The target is Immunity protein 26 from Flavobacteriales.

Target sequence: MVNVGDVLYLFVEDTDPPKKKYFFVLGVTEDEISLASFFVNSEINFNVNRNAVLVKYNIELNPVDYPFLHYTSYLDCTKMVIRDKREYDEIVKNRPEAVVYQLLPEQLEFFRQVIREVPTIKGKIVKKFGFYDD

Starting minibinder sequence: QEEMTLSELLEEKEKKWEKMKKEGKSAKEFEEFAKEAKEFAKAFKEALNGGFSGELAKELKKVIEKFKEFAEEAEEAAKKQ

The predicted pose of the binder on its target:
Amino acid sequence: MVNVGDVLYLFVEDTDPPKKKYFFVLGVTEDEISLASFFVNSEINFNVNRNAVLVKYNIELNPVDYPFLHYTSYLDCTKMVIRDKREYDEIVKNRPEAVVYQLLPEQLEFFRQVIREVPTIKGKIVKKFGFYDD
Amino acid sequence: QEEMTLSELLEEKEKKWEKMKKEGKSAKEFEEFAKEAKEFAKAFKEALNGGFSGELAKELKKVIEKFKEFAEEAEEAAKKQ
């Protein structure tokens, strides 16, 4: 089953062309229907003419600390991707190797703190996905 | 989403600055560009202090200084209007 703190490596339909991407699962709704997930990218997008302050919400991930990575990458905390938990539980049941890493408790809490501060995600949504829960 | 590297952003702003100098903009227009350049330098400095490393950190330091230079040049140009 997919848990908060899981890192998945799966094809995602929203890329052009479709490709496998790492994403972090950082939250879940209380009813456990929906997951809050965040993509890992190899580079930061600097198209920041209106929103240069968002650059700091791309968090550097070093392979020394994140051994599933092959090179320095960046967690994009500015965009929450909501996923159906039932769908992803079934995917992982059939392909358990899709879960490539479990965030350490300290790593998980660090990213959840970043999400609580990011200006592009409504506080109501952050709360709904349990980012204020212990 | 439209993607842009740090080098591409810098080049875009350099081209805008060169065009503004060639066209002879108003004092207010130069002041607005200087303010924008200062805001970029500040935001990138905050990002750098947040924990980037390696080649990206080196590039950010250079780009921060370039935006500070744009701001100073634009302020000087505004005074001459």

All structures and binding changes described here are computed predictions, not laboratory observations.

The first candidate carries p.Glu3Asp and p.Phe52Tyr, both in binder loops. Glu3 rests against the target's Asn45, and Phe52 against its Ile44, Val55, Asn58, Glu60 and Tyr74. Predicted binding is greatly reduced. Asp3 adds a hydrogen bond to Asn45, and Tyr52 bonds to the backbone of Val55 and Asn58, but the binder's Glu2 loses its backbone bond to Asn45 and its Met4 leaves Asn47. The shorter aspartate may pull the binder's N-terminal loop out of position.

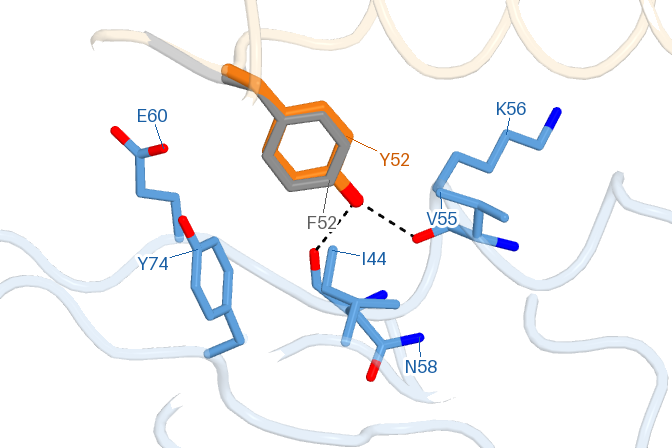
The p.Phe52Tyr swap near target Ile44, Val55, Asn58, Glu60 and Tyr74, with the old side chain gray, the new one orange and target residues blue. In every panel, a dashed line is a polar contact in that particular model; the text follows the consensus of the predictions, so the two can differ.

Next come p.Phe40Leu and p.Ala43Pro, in the binder's second helix. Phe40 lies against target Val48, Asn49 and Ala52, and Ala43 against Ala52 and Val53. This candidate is expected to be a far weaker binder, and it cannot be placed reliably on the target. Proline lacks the backbone NH that a helix needs, which makes it the likelier cause, though the swaps are not tested apart.

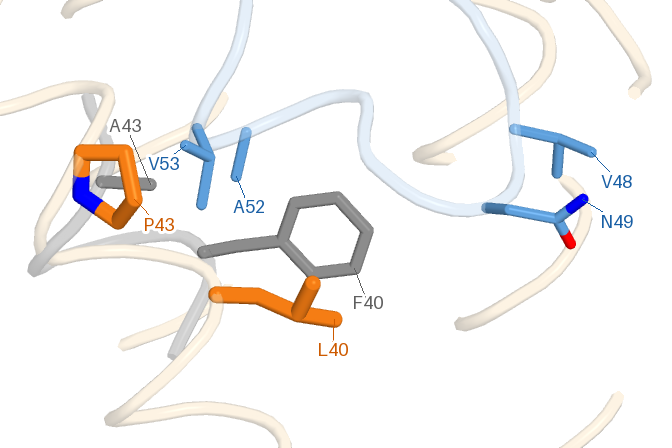
The p.Phe40Leu and p.Ala43Pro swaps beside target Val48, Asn49, Ala52 and Val53.

Another candidate pairs p.Glu2Gln with p.Phe52Asn. The backbone of Glu2 bonds to target Asn45 and Asn47, while the Phe52 ring covers the patch around target Ile44 and Tyr74. By the score, the result is much inferior, with no dependable bound arrangement. A small, polar asparagine probably cannot replace the ring's broad nonpolar surface.

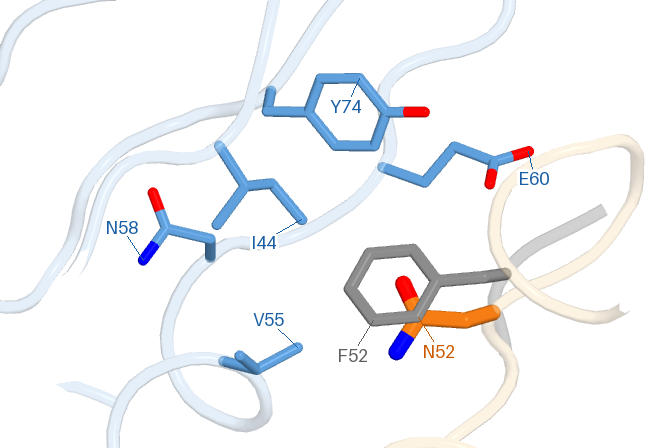
The p.Phe52Asn swap with target Ile44, Val55, Asn58, Glu60 and Tyr74.

The swaps p.Glu3Gln, p.Phe40His and p.Phe52Tyr alter the binder residues that meet target Asn45, the Val48 to Ala52 stretch and the Ile44 patch, respectively. Predicted binding is improved, and this candidate becomes the current lead with all three swaps. Gln3 stays against Asn45 and hydrogen-bonds to Glu43 and the backbone of Ile44. His40 keeps Val48 and Ala52, and Tyr52 again bonds to the backbone of Val55 and Asn58. Glutamine has glutamate's reach without its charge, which plausibly suits the acidic Glu43. Since Tyr52 also appears in the first candidate, it does not ensure a gain by itself.

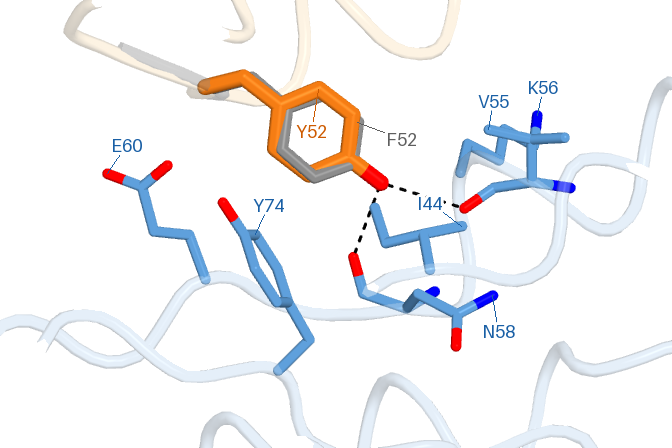
The p.Phe52Tyr swap among target Ile44, Val55, Lys56, Asn58, Glu60 and Tyr74.

The current lead then receives p.Glu2His, p.Leu9Val and p.Tyr52Met. Glu2 bonds through its backbone to target Asn47, Leu9 in the first helix touches target Val48, and Tyr52 both packs and hydrogen-bonds at its patch. Predicted binding is much weaker, and the binder's position is uncertain. Methionine offers neither ring nor hydroxyl, and valine is shorter than leucine and less suited to a helix, so either could contribute.

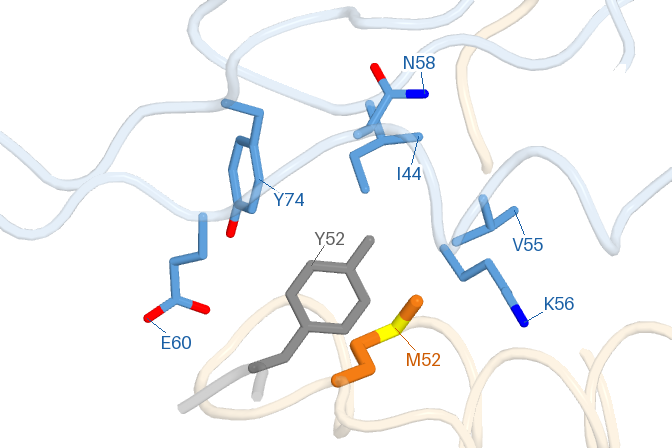
The p.Tyr52Met swap near target Ile44, Val55, Asn58, Glu60 and Tyr74.

With p.Gln3Tyr and p.Tyr52Asn, the swaps fall on the glutamine bonded to target Glu43 and Ile44 and the ring lying on target Ile44, Glu60 and Tyr74. A much weaker binder is expected, and no trustworthy complex emerges. Asparagine at binder position 52 again accompanies a large loss, although tyrosine may also be unable to reproduce the bonds of Gln3.

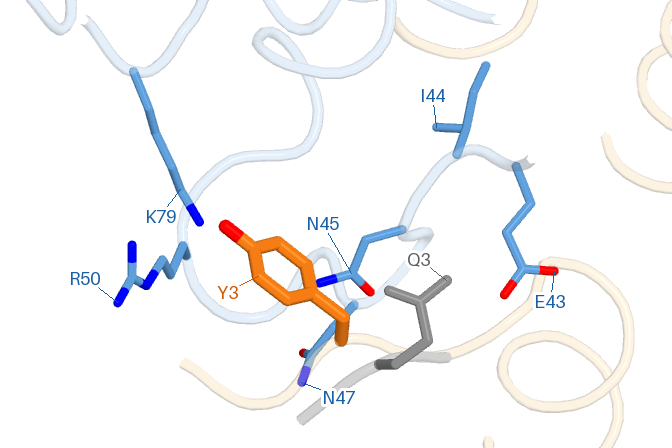
The p.Gln3Tyr swap, overlaid on the earlier design's pose, near target Glu43, Ile44 and Asn45.

The following candidate combines p.Leu6Lys, p.Leu9Phe and p.Gly51Arg. Leu6 sits on target Phe46 and Leu9 on Val48, while Gly51, in a loop, only grazes target Glu60. Predicted binding drops sharply, leaving the docking unresolved. Lysine puts a charge where leucine met an aromatic ring, and arginine may restrict a loop shape that glycine allows.

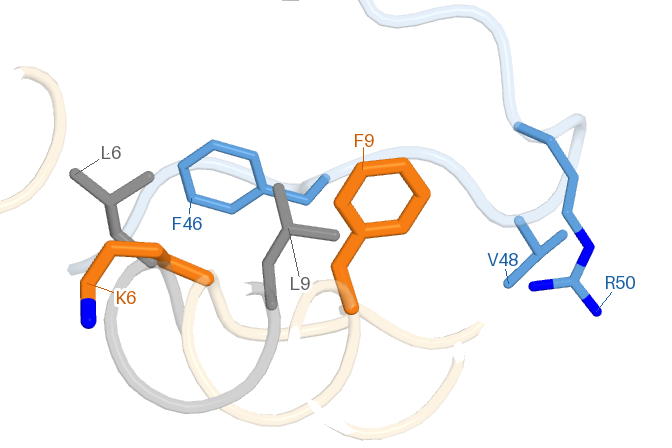
The p.Leu6Lys and p.Leu9Phe swaps with target Phe46, Val48 and Arg50.

In p.Leu9Glu with p.Leu56Tyr, one leucine being replaced touches target Val48, and the other, in the third helix, touches target Phe46 and Tyr74. The candidate is far inferior by the score and finds no convincing place on the target. Glutamate is a poor partner for valine, and tyrosine may be too bulky beside the target's rings.

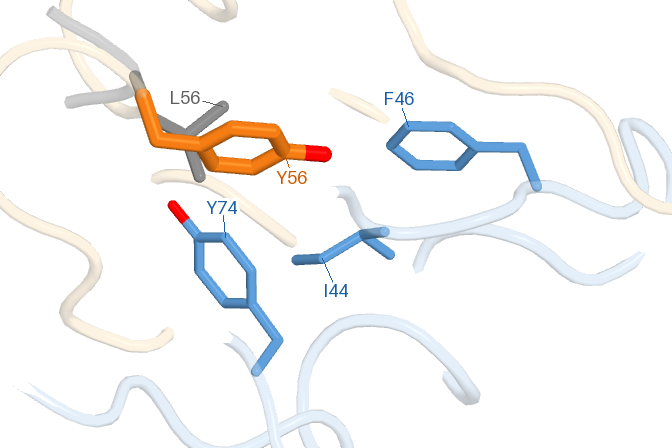
The p.Leu56Tyr swap next to target Ile44, Phe46 and Tyr74.

Then come p.Gln1Tyr, p.Phe44Tyr and p.Ala47Leu. The terminal Gln1 hydrogen-bonds to target Arg50, while in the second helix Phe44 contacts target Val48 and Ala47 lies against Val55 and Lys56. Predicted binding is greatly reduced, with no credible model of the complex. Every swap adds bulk, which may crowd the place where the binder's helix meets the target's.

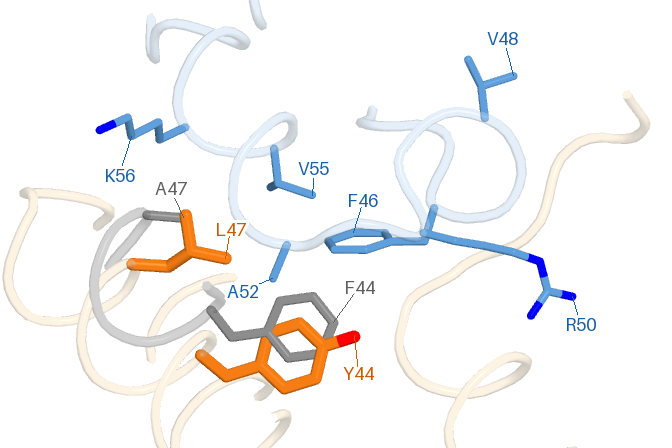
The p.Phe44Tyr and p.Ala47Leu swaps near target Phe46, Val48, Ala52, Val55 and Lys56.

A further candidate carries p.Leu9Asn, p.Glu46Gln and p.Leu56Met. Leu9 touches target Val48, Glu46 forms a salt bridge with target Lys56, and Leu56 rests on target Phe46 and Tyr74. It is expected to be a weaker binder. Asn9 bonds to the backbone of Phe46 and Val48, and the binder's Gln3 gains a bond to Thr78. However, Gln46 holds no lasting contact, Met56 trades Phe46 for Glu43 and Ile44, and the binder's Met4 loses both its packing on Phe46 and its backbone bond to Asn45. The new bonds apparently do not make up for the lost salt bridge and packing.

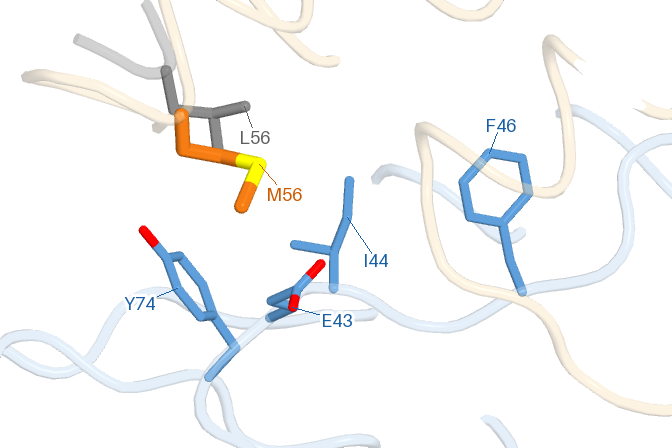
The p.Leu56Met swap with target Glu43, Ile44, Phe46 and Tyr74.

The set p.Gln1Asn, p.Phe44Tyr and p.Tyr52Val changes the binder's contacts with target Arg50, Val48 and the Ile44 patch, respectively. Predicted binding is far weaker, and the placement is unreliable. Valine probably covers too little of the patch, though Tyr44, now present in a second large loss, may also matter.

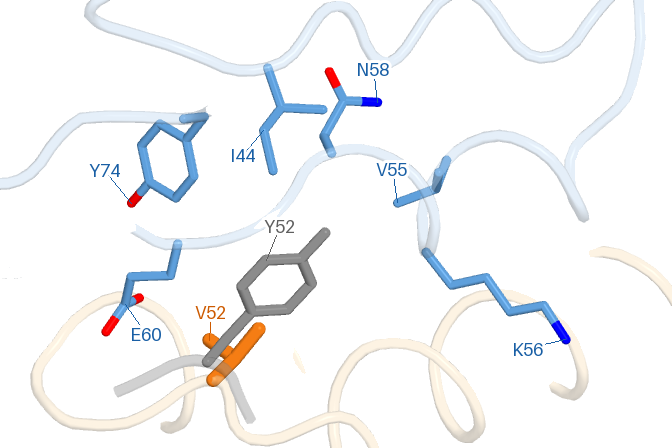
The p.Tyr52Val swap, overlaid on the earlier design's pose, near target Ile44, Val55, Asn58, Glu60 and Tyr74.

Next are p.Glu2Met, p.Phe44Leu and p.Glu46Leu, replacing residues that meet target Asn47, Val48 and Lys56, in that order. By the score this candidate is much inferior, and how it would bind remains unclear. Leucine cannot form the salt bridge at position 46 and may fill less space than the ring at position 44.

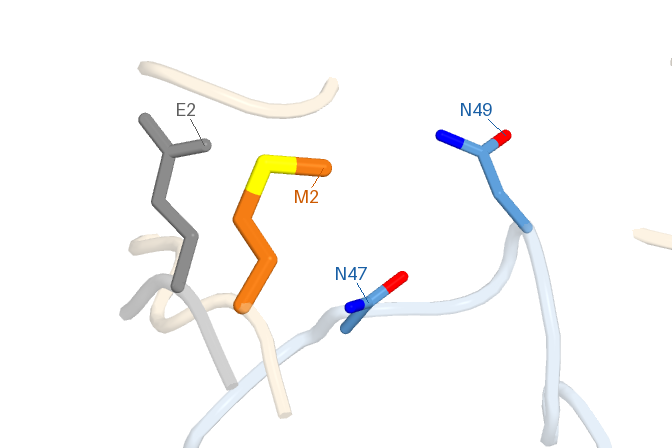
The p.Glu2Met swap beside target Asn47 and Asn49.

The pair p.Gln3Asn and p.Gly51Ser alters the glutamine bonded to target Glu43 and Ile44 and the glycine that brushes target Glu60. Predicted binding is strongly reduced. Asn3 still touches Asn45 but makes neither hydrogen bond, and Ser51 hardly reaches Glu60. Elsewhere the binder's Leu60 gains contact with Phe46, while its Glu46 loses the salt bridge to Lys56. Asparagine, like aspartate earlier, seems too short for position 3, although the serine may share responsibility.

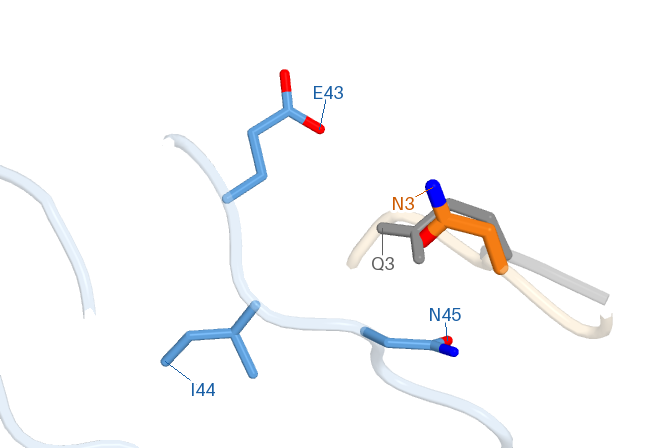
The p.Gln3Asn swap with target Glu43, Ile44 and Asn45.

Large aromatic side chains arrive with p.Gln1Trp, p.Thr5Phe and p.His40Tyr. Gln1 bonds to target Arg50, Thr5 skims target Phe46, and His40 touches target Val48 and Ala52. The candidate is expected to be a far weaker binder and has no well-defined bound position. Added bulk may disturb the N-terminal loop, but the contacts do not single out a cause.

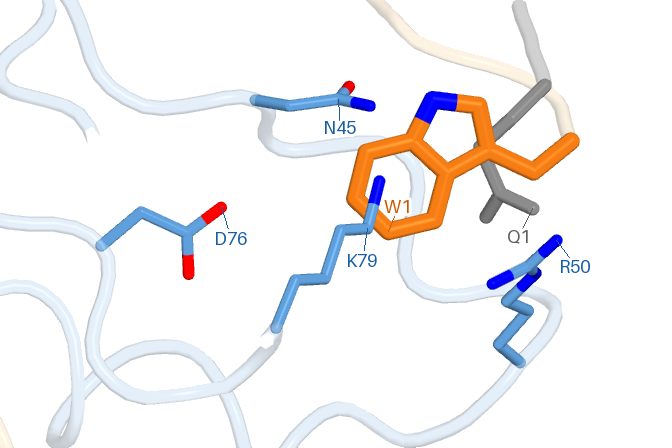
The p.Gln1Trp swap, overlaid on the earlier design's pose, near target Asn45, Arg50, Asp76 and Lys79.

Another candidate brings together p.Met4Glu, p.Thr5Ile and p.Phe44Met. Met4 bonds through its backbone to target Asn45 and Phe46 and lies against Phe46 and Asn47. Thr5 has only a glancing contact with Phe46, and Phe44 touches target Val48. Predicted binding falls steeply, without a reliable complex. Glutamate could in principle keep the backbone bonds, but its charge is probably unwelcome against Phe46.

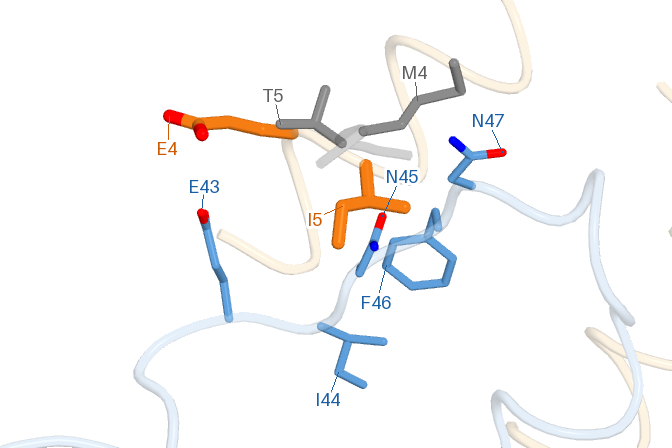
The p.Met4Glu and p.Thr5Ile swaps, overlaid on the earlier design's pose, along target residues Glu43 to Asn47.

The swaps p.Glu2Val and p.His40Ile replace the glutamate whose backbone bonds to target Asn47 and the histidine resting on target Val48 and Ala52. Predicted binding is stronger, and this candidate becomes the current lead. The backbone of Val2 bonds to both Asn45 and Asn47, whereas Ile40 only brushes Asn49 and Ala52. Valine favors an extended backbone and may steady the loop against the target. The contacts show no benefit from Ile40, and neither swap is tested alone.

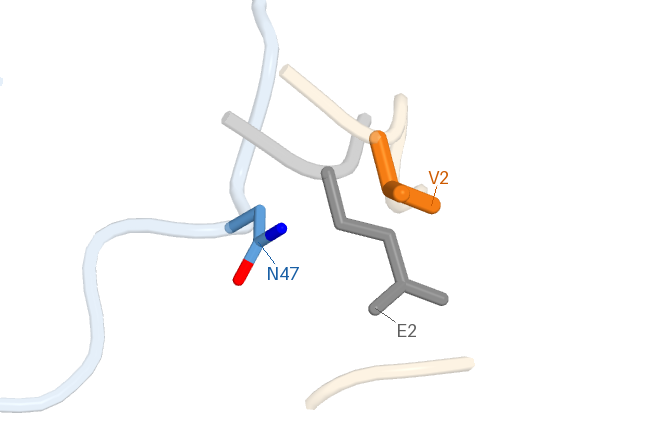
The p.Glu2Val swap beside target Asn47.

This design is the best overall, carrying p.Glu2Val, p.Glu3Gln, p.Phe40Ile and p.Phe52Tyr relative to the start. Its predicted binding is improved, and its interface is modelled with confidence.

Final sequence: QVQMTLSELLEEKEKKWEKMKKEGKSAKEFEEFAKEAKEIAKAFKEALNGGYSGELAKELKKVIEKFKEFAEEAEEAAKKQ

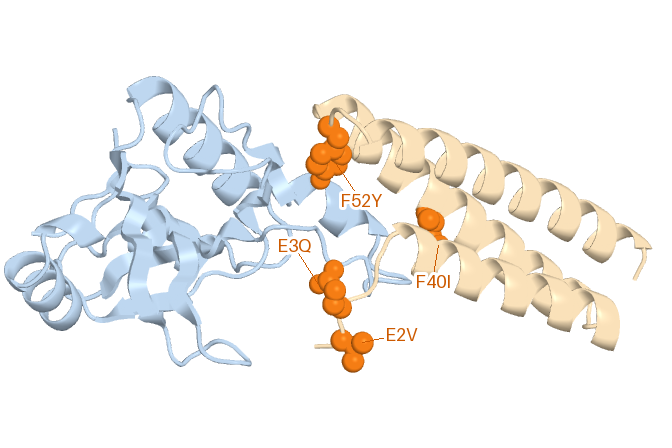
The whole final complex, with the target pale blue, the binder pale orange and the side chains that differ from the start as orange spheres.

The predictions favor a binder whose residues 2 to 4 follow the target's Glu43 to Asn47 loop, held by backbone hydrogen bonds. Valine suits position 2, and position 3 appears to want a long, neutral hydrogen-bonding side chain such as glutamine. The target's Phe46 is best surrounded by nonpolar side chains, here the binder's Met4, Leu6, Phe44, Leu56 and Leu60.

Against the target's helix, the favored design keeps small alanines at binder positions 43 and 47, and Glu46 to pair with target Lys56. Position 40 accepts histidine or isoleucine and seems to need little direct contact. Position 52 favors an aromatic ring over target Ile44 and Tyr74, with tyrosine adding bonds to the backbone of Val55 and Asn58, while the binder's Ser53 bonds to target Glu60.

Since every candidate combines swaps, the cautions are inferences. The predictions argue against shortening residue 3, removing the ring at 44 or 52, giving up the salt bridge, placing charges against target Phe46 or Val48, and putting proline or extra bulk in the contacting face of the binder's second helix.